# Mutating a nanobody against TusB

The target is the sulfurtransferase complex subunit TusB, from Gammaproteobacteria.

Target sequence: MAVLHILSNPDAAASCLASMADGDALLILGDGAFALANLVPPERSGVIAQDALDRGIALSEGVDRLSYANFVEWVVAYRSSVSWT

Starting nanobody, numbered sequentially like the target: QVQLVEYGGGSVQAGGYLRLSCVASGSTSSILAMGWYRQAPGKERELVASIDKDGDTYYADSVKGRFTISRDNAKNTVYLQMNSLKPEDTAVYYCAAFSFTGTVNPYWGQGTQVTVSS

The predicted pose of the binder on its target:
């Protein structure tokens, strides 16, 4: 039922958020981290911390700081995912 | 485009140990993380341990302190050292790799049986 939304293109952030249902999760990686400046994070949100740091992006409250090992955990926890590239 | 082969499964008495290995071949440069999953009869497949390209690891609570994941980048090989084995660890263990080239692409091995007798 719940879907994992994987955001790697910051230009897709508005479409991604508009498509999320209650209980869905947002996982931000790569260049998707640039969207953090202009997004109100959903209740269940995470970002690959190293990807944000590599890009000079400050990590905000309300978004979990993840490793790629944690990314694997999130992918397994949700039965389906949608990639926003 | 990624092939994974597991080695090292078998049968052991409770309290024993086993070491699994997983060799990755093919288009391995885009792999973000590799890990081990297990599936016991009548259960869903669960993540046991993972290691990512930056060396960060994850362990399920049920295996912390007993299992250790490690990587040999020169050989594209990931290992799972399983100590203090319990009958509850009995399962088919699958190696997994996850790549990202614009989409998440999971790859799975064929699995290796681990059986722990009490």
């Amino acid at each position: 039922m719940a879907v994992l939304h994987i955001l790697s293109n910051p230009d897709a952030a508005a479409s991604c958020l508009a498509s999320m249902a209650d209980g869905d999760a947002l996982l931000i990686l790569g260049d998707g981290a640039f969207a953090l400046a202009n997004l109100v994070p959903p209740e269940r949100s995470g970002v690959i911390a190293q990807d944000a740091l590599d890009r000079g992006i400050a990590l905000s409250e309300g978004v979990d700081r993840l490793s790629y090992a944690n990314f694997v955990e999130w992918v397994v926890a949700y039965r389906s995912s949608v990639s926003w590239t | 485009q990624v092939q994974l082969v597991e080695y090292g499964g078998g049968s052991v008495q409770a309290g024993g140990y086993l070491r699994l290995s997983c060799v990755a071949s093919g288009s391995t440069s885009s792999i973000l993380a590799m890990g081990w999953y297990r599936q016991a009869p009548g259960k869903e497949r669960e993540l046991v341990a993972s290691i990512d390209k930056d060396g960060d690891t994850y362990y399920a609570d049920s295996v912390k302190g007993r299992f250790t994941i490690s990587r040999d980048n020169a050989k594209n090989t990931v290992y799972l050292q399983m100590n203090s084995l319990k009958p509850e660890d009995t399962a088919v263990y699958y190696c997994a790799a996850f790549s990202f080239t614009g989409t998440v692409n999971p790859y799975w091995g064929q699995g290796t049986q681990v059986t722990v007798s009490s």

All structures and changes in binding described here were predicted by computation, and none was measured.

## CDR3 and the end of CDR2

The first variant carried F98L, which exchanged an aromatic ring in the nanobody's CDR3 for a smaller, branched side chain. The starting design could not be placed on the target with confidence, so Phe98 had no known partners. The variant was predicted to bind worse and was set aside. Its placement was just as uncertain, leaving no contacts to explain the decline.

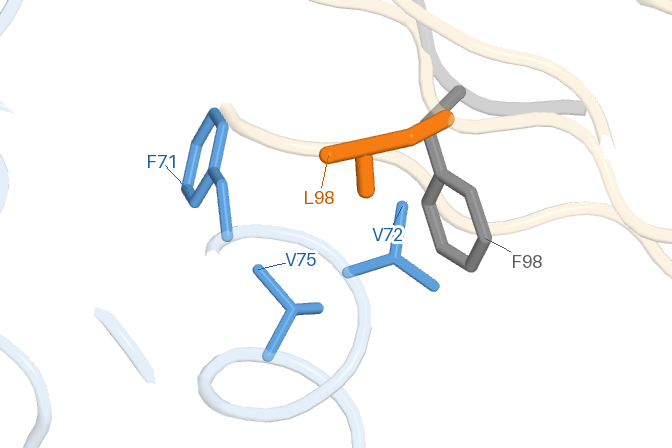
The F98L mutation near the target's Phe71, Val72 and Val75, with the old side chain in gray, the new one in orange and target residues in blue. In every panel, a dashed line is a polar contact in that particular model; the discussion ignores those that don't recur across predictions.

Y58F removed the hydroxyl from Tyr58 in CDR2, another residue with no reliable contacts. Predicted binding was essentially unchanged, and the starting design was retained. The complex remained poorly defined, which suggested that the hydroxyl alone was neither a help nor the obstacle.

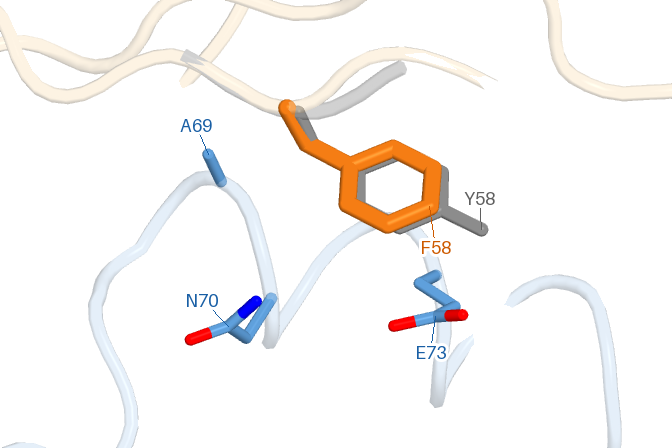
The Y58F mutation beside the target's Ala69, Asn70 and Glu73.

Y58N replaced the same tyrosine with a short, polar amide. This variant was expected to be a stronger binder and became the best design so far. The nanobody now took up a credible position, with its Asn58 resting against Ala69 in a helix of the target. Since neither tyrosine nor phenylalanine had allowed this, a large ring may have kept CDR2 from settling onto that helix.

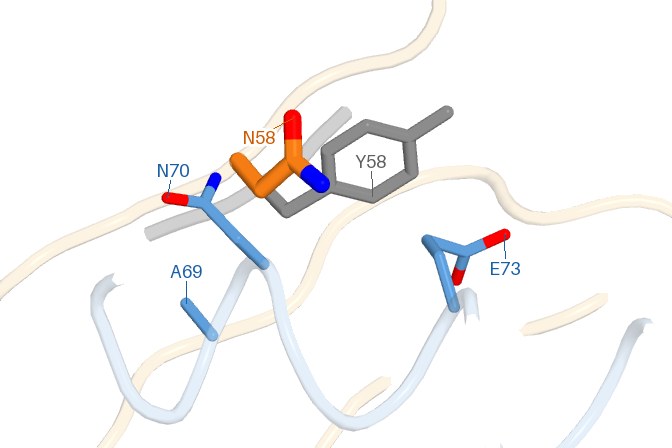
The Y58N mutation with target residues Ala69, Asn70 and Glu73.

The next variant combined L32T, N58T and G102I. In the nanobody, Leu32 of CDR1 had lain against the target's Tyr68 and Phe71, Asn58 had met its Ala69, and Gly102 of CDR3 had grazed its Ser83 and Thr85. Predicted binding was much weaker, and the mutations were dropped. The model no longer settled on a dependable arrangement. Less hydrophobic surface at position 32, branching at 58 or a stiffer loop at 102 could each have contributed, but their effects could not be separated.

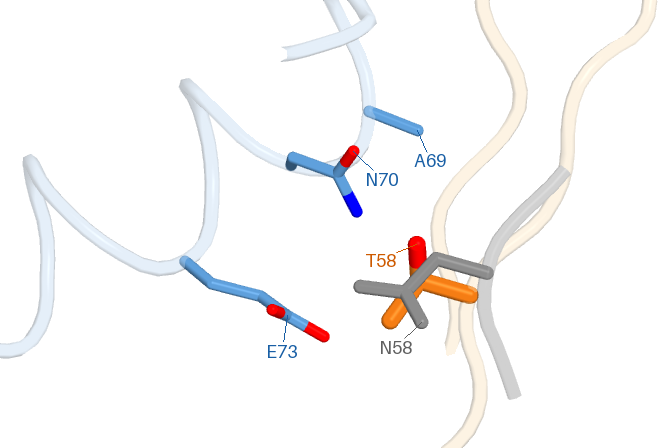
N58T, one of the mutations in this variant, near the target's Ala69, Asn70 and Glu73.

## Along the helix from Tyr68 to Val76

D56N neutralized the nanobody's Asp56, a CDR2 residue that sat against Ser67, just before the target's helix. Predicted binding improved, and Asn56 joined Asn58 in the best design so far.

The new amide kept the contact with Ser67, and the gains appeared elsewhere. The nanobody's Ala33 reached the target's Tyr68, while its framework Tyr37 and its Asn58 formed hydrogen bonds to the backbone of the target's Val72 and Ala69, respectively. Aspartate and asparagine are almost the same shape, so removing a negative charge near a target surface with acidic residues of its own was the likely benefit.

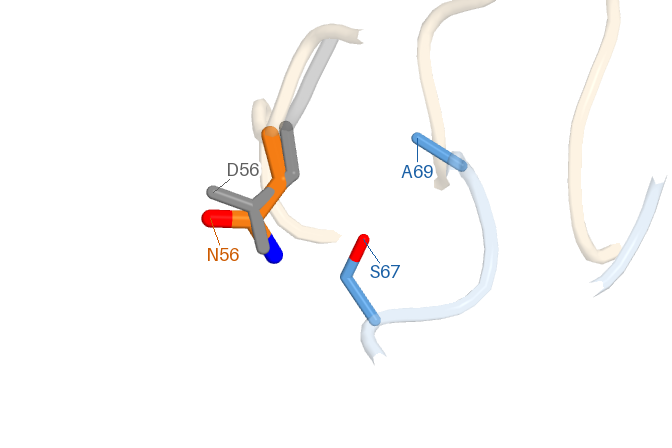
The D56N mutation next to the target's Ser67 and Ala69.

D54Y, F98L and P106L were then introduced together. The nanobody's Asp54, in CDR2, had only brushed the target's Gln50. In CDR3, Phe98 had covered the target's Phe71, Val72, Val75 and Val76, whereas Pro106 had no lasting contact. The combination was predicted to bind better, and all three mutations were carried forward.

Tyr54 now lay against the target's Gln50 and Tyr68. Leu98 retained Phe71, Val72 and Val75 as partners, and Leu106 covered Val75 and Val76, so the leucines shared the helix's hydrophobic face. The nanobody's Tyr37 gained contact with the target's Val72 and Glu73, trading its backbone hydrogen bond for one to Glu73. Asn58 also lost its backbone bond, and Leu32 parted from the target's Phe71.

Broader hydrophobic and aromatic contact plausibly outweighed those losses, though no single mutation could be credited. F98L had reduced predicted binding in the starting design, so here it may have suited its new surroundings or simply been carried by the other two.

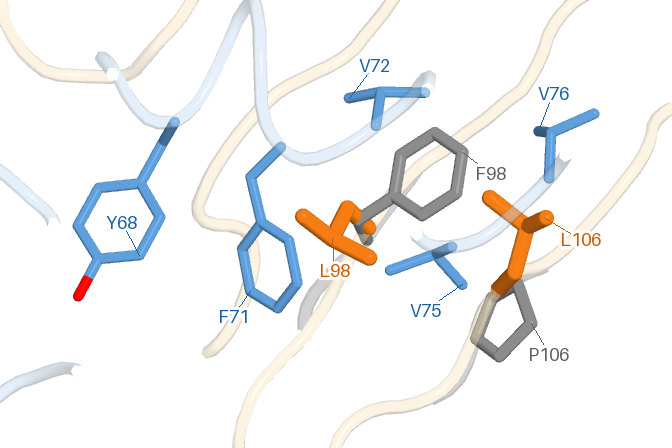
The F98L and P106L mutations with the target's Tyr68, Phe71, Val72, Val75 and Val76.

D52E lengthened an acidic CDR2 side chain by one carbon. The nanobody's Asp52 had nestled against the target's Tyr68 and Ala69 and hydrogen-bonded to their backbone. The variant was expected to be a much weaker binder and was rejected.

Glu52 still touched those residues, along with the target's Ser67, but the backbone bonds were gone. The nanobody's Ser50 and Asn58 also came away from Ala69, and new hydrogen bonds from its Tyr54 to the target's Asp51 and Asp54 did not compensate. The first turn of a helix exposes backbone NH groups that suit a carboxylate. Aspartate probably met them at just the right distance, and glutamate overshot.

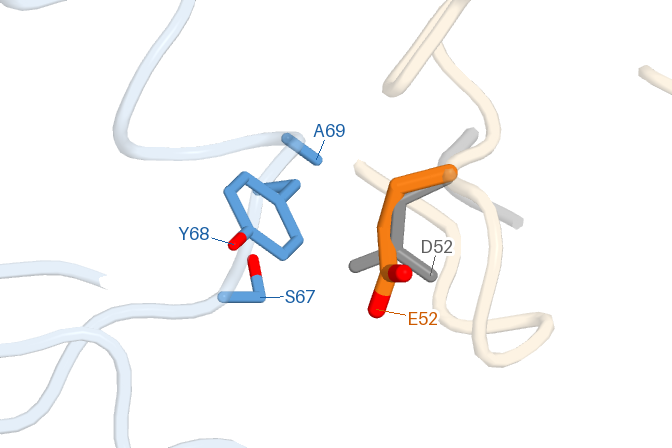
The D52E mutation beside the target's Ser67, Tyr68 and Ala69.

T103S removed a methyl group from Thr103 in CDR3, which had leaned on Ser83 in a strand of the target. Predicted binding stayed about the same, and the threonine was kept. Ser103 made only a glancing contact with Ser83, suggesting that close packing at this spot contributed little.

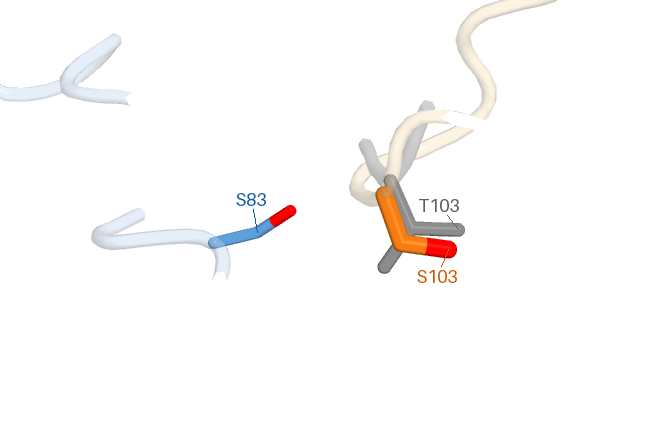
The T103S mutation opposite the target's Ser83.

Another variant brought together L32Y, L98V and G102F. The nanobody's Leu32 had contacted the target's Tyr68, Leu98 had rested on its Phe71, Val72 and Val75, and Gly102 had skimmed its Ser83 and Thr85. Predicted binding was greatly reduced, so none of these mutations was adopted.

Each new residue kept the partners of the old one, and the added rings found no others. Elsewhere, the nanobody's Tyr37 lost its hold on the target's Glu73, which bonded to Asn58 instead, and the nanobody's Lys53 left the target's Tyr68. The binder may have shifted to accommodate the altered side chains, but the contacts did not reveal which mutation was responsible.

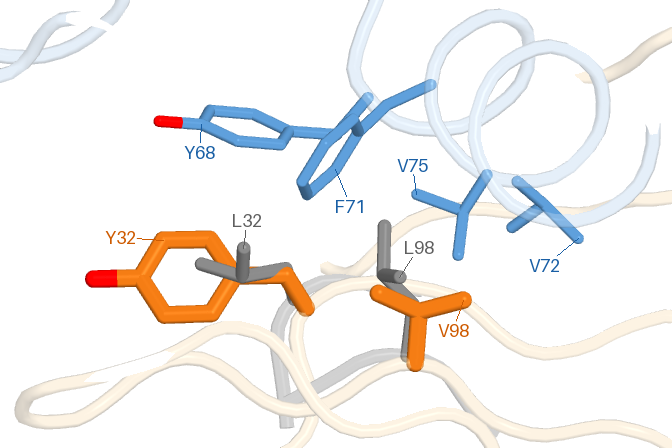
The L98V and L32Y mutations with the target's Tyr68, Phe71, Val72 and Val75.

## CDR2 and the first turn of the helix

N58Y restored the nanobody's original tyrosine where Asn58 had been touching the target's Ala69. This variant was predicted to bind far worse, and Asn58 stayed. Despite its size, Tyr58 made only faint contact with the target's Ala69 and Asn70. The nanobody's Tyr37 no longer packed against Glu73, nor its Leu106 against Val76, although its Tyr54 gained a hydrogen bond to the target's Asp51. As in the starting design, a ring here seemed to prevent close seating along the helix.

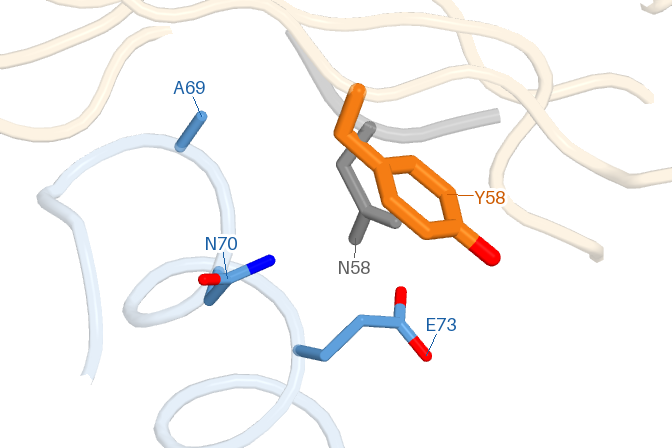
The N58Y mutation near the target's Ala69, Asn70 and Glu73.

D52T put a neutral, branched side chain in place of Asp52, the nanobody's link to the backbone of the target's Tyr68 and Ala69. Predicted binding was much weaker, and the mutation was discarded. No trustworthy complex emerged, so new contacts could not be assigned. A lone hydroxyl was presumably a poor substitute for the carboxylate.

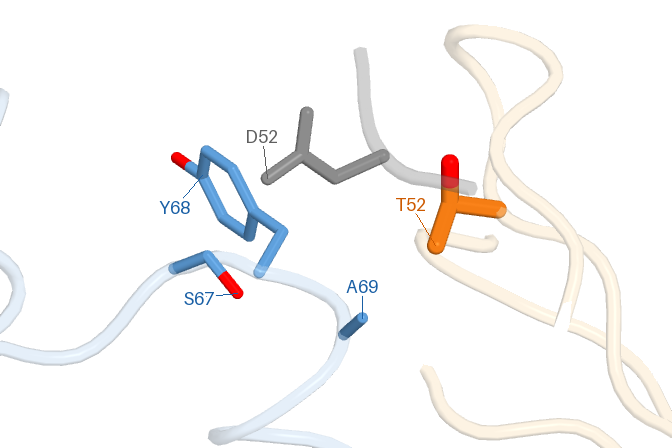
The D52T mutation with target residues Ser67, Tyr68 and Ala69.

N56S shortened the nanobody's Asn56, which had lain against the target's Ser67. This left predicted binding effectively unchanged, and the best design so far kept its asparagine. Ser56 lightly touched the target's Ser67 and Ala69. That a looser contact served equally well fitted the idea that the earlier gain came from losing the charge.

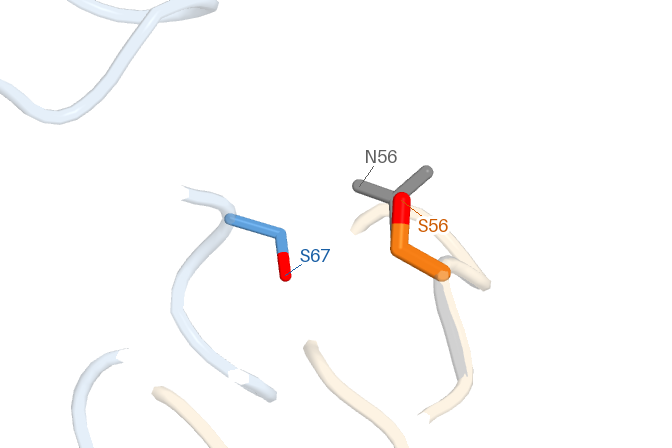
The N56S mutation next to the target's Ser67.

With D52S, a small hydroxyl side chain replaced the aspartate that bonded to the backbone of the target's Tyr68 and Ala69. The result was expected to be a far weaker binder and was not kept. Ser52 touched only Tyr68 and made no backbone hydrogen bonds, while the nanobody's Lys53 and Asn58 lost their contacts with Tyr68 and Ala69, respectively. Serine was unlikely to crowd the site, so the missing carboxylate bonds were the more probable cause.

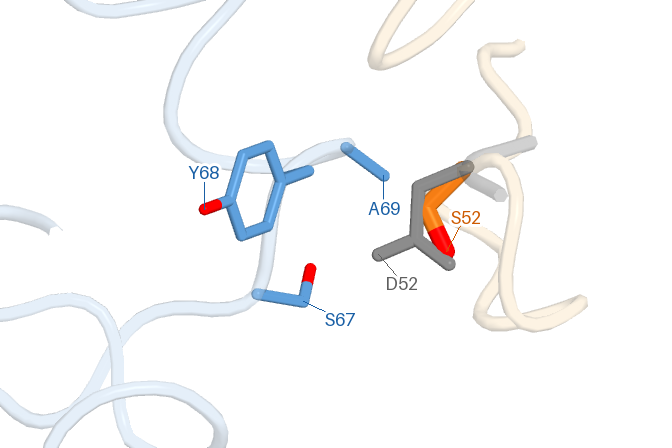
The D52S mutation facing the target's Ser67, Tyr68 and Ala69.

S50D added a negative charge to CDR2, where the nanobody's Ser50 had touched the target's Ala69 and hydrogen-bonded to its backbone. Predicted binding was reduced, and the serine was retained.

Asp50 stayed against Ala69 but lost the hydrogen bond, and its charge lay close to the target's Glu73. The nanobody's Tyr37 separated from the target's Val72 and Glu73. In exchange, Asn58 bonded to Glu73 and Leu32 regained the target's Phe71. Repulsion between the carboxylates probably combined with the lost bonds to outweigh those gains.

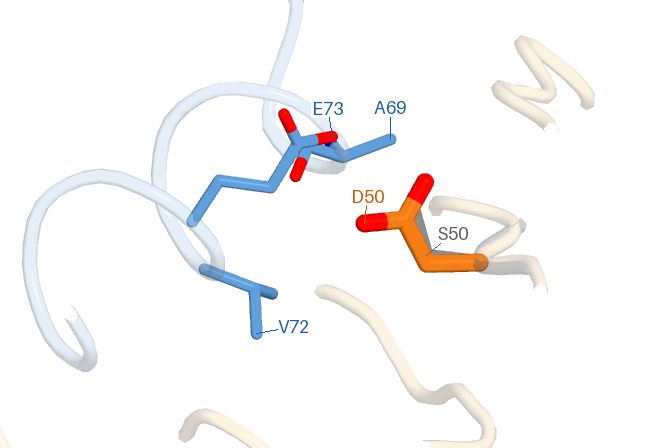
The S50D mutation with the target's Ala69, Val72 and Glu73.

D52H placed an imidazole ring where the nanobody's Asp52 had engaged the backbone of the target's Tyr68 and Ala69. The variant was predicted to bind much worse, so the aspartate remained. Its position on the target could not be established reliably. Histidine can form hydrogen bonds, but it is bulkier and lacks the negative charge, and it apparently could not fill the same role.

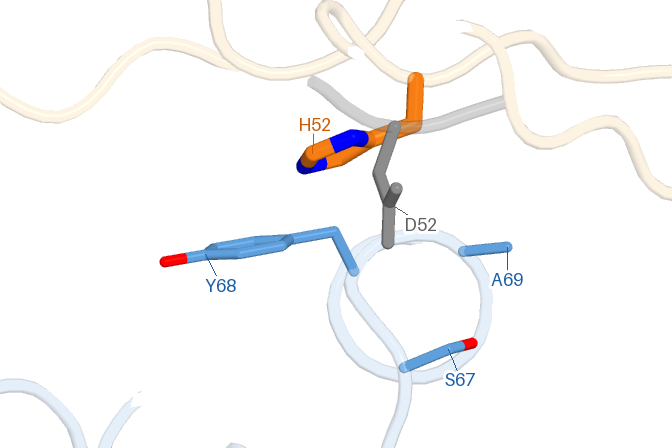
The D52H mutation near the target's Ser67, Tyr68 and Ala69.

N56M exchanged the nanobody's amide beside the target's Ser67 for a longer, nonpolar side chain. Predicted binding was about the same, and the mutation was not carried forward. Met56 kept the Ser67 contact, and the nanobody's Tyr54 picked up a hydrogen bond to the target's Asp51 with no evident benefit. Asparagine, serine and methionine had all fared alike, suggesting that neutrality mattered more here than size or polarity.

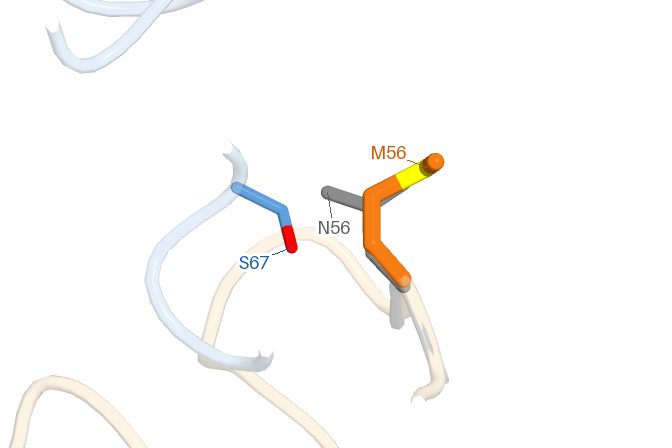
The N56M mutation beside the target's Ser67.

## The interface as a whole

The best design overall carried D54Y, N56 in place of Asp56, N58 in place of Tyr58, F98L and P106L, accumulated through Y58N, D56N and the triple mutation that followed. It was predicted to bind far better than the starting nanobody, although its interface was modelled with only moderate confidence.

Final sequence: QVQLVEYGGGSVQAGGYLRLSCVASGSTSSILAMGWYRQAPGKERELVASIDKYGNTNYADSVKGRFTISRDNAKNTVYLQMNSLKPEDTAVYYCAALSFTGTVNLYWGQGTQVTVSS

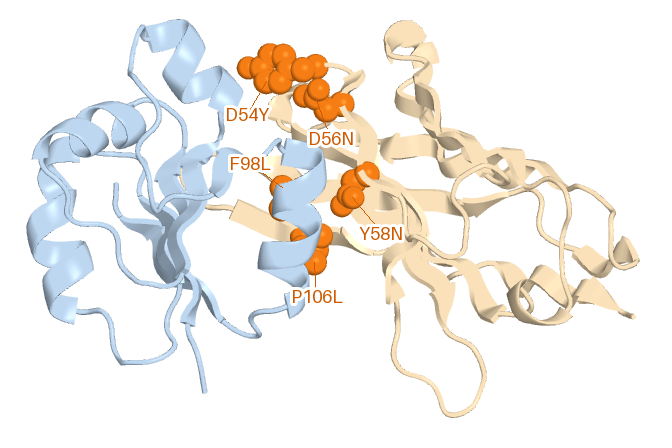
The final complex, with the target in pale blue, the nanobody in pale orange and the side chains that differ from the start as orange spheres.

The predictions favored a binder that gripped the target's helix from Tyr68 to Val76. At its first turn, the nanobody needed aspartate at position 52 to bond to the backbone, since glutamate, threonine, serine and histidine all sharply weakened predicted binding. Beside it, the models preferred a hydrogen-bonding serine at 50, a compact asparagine at 58 and an uncharged residue at 56. The nanobody's Leu32, Ala33, Lys53 and Tyr54 surrounded the target's Tyr68.

Farther along, the favored design covered the target's Phe71, Val72, Val75 and Val76 with hydrophobic side chains, namely Leu98, Val104, Leu106 and framework Trp108. Its framework Tyr37 and Leu47 met the target's Glu73, and its Phe100 reached the target's Ser8 and Leu29. None of these residues was isolated by a single mutation in the assembled interface, so their individual worth remained uncertain. Position 103 accepted either threonine or serine.

The predictions argued against replacing the nanobody's Asp52, putting an aromatic ring at 58, or placing a negative charge at 50 or 56. Variants that changed Leu32 and enlarged Gly102 also had much weaker predicted binding, though always alongside a third mutation.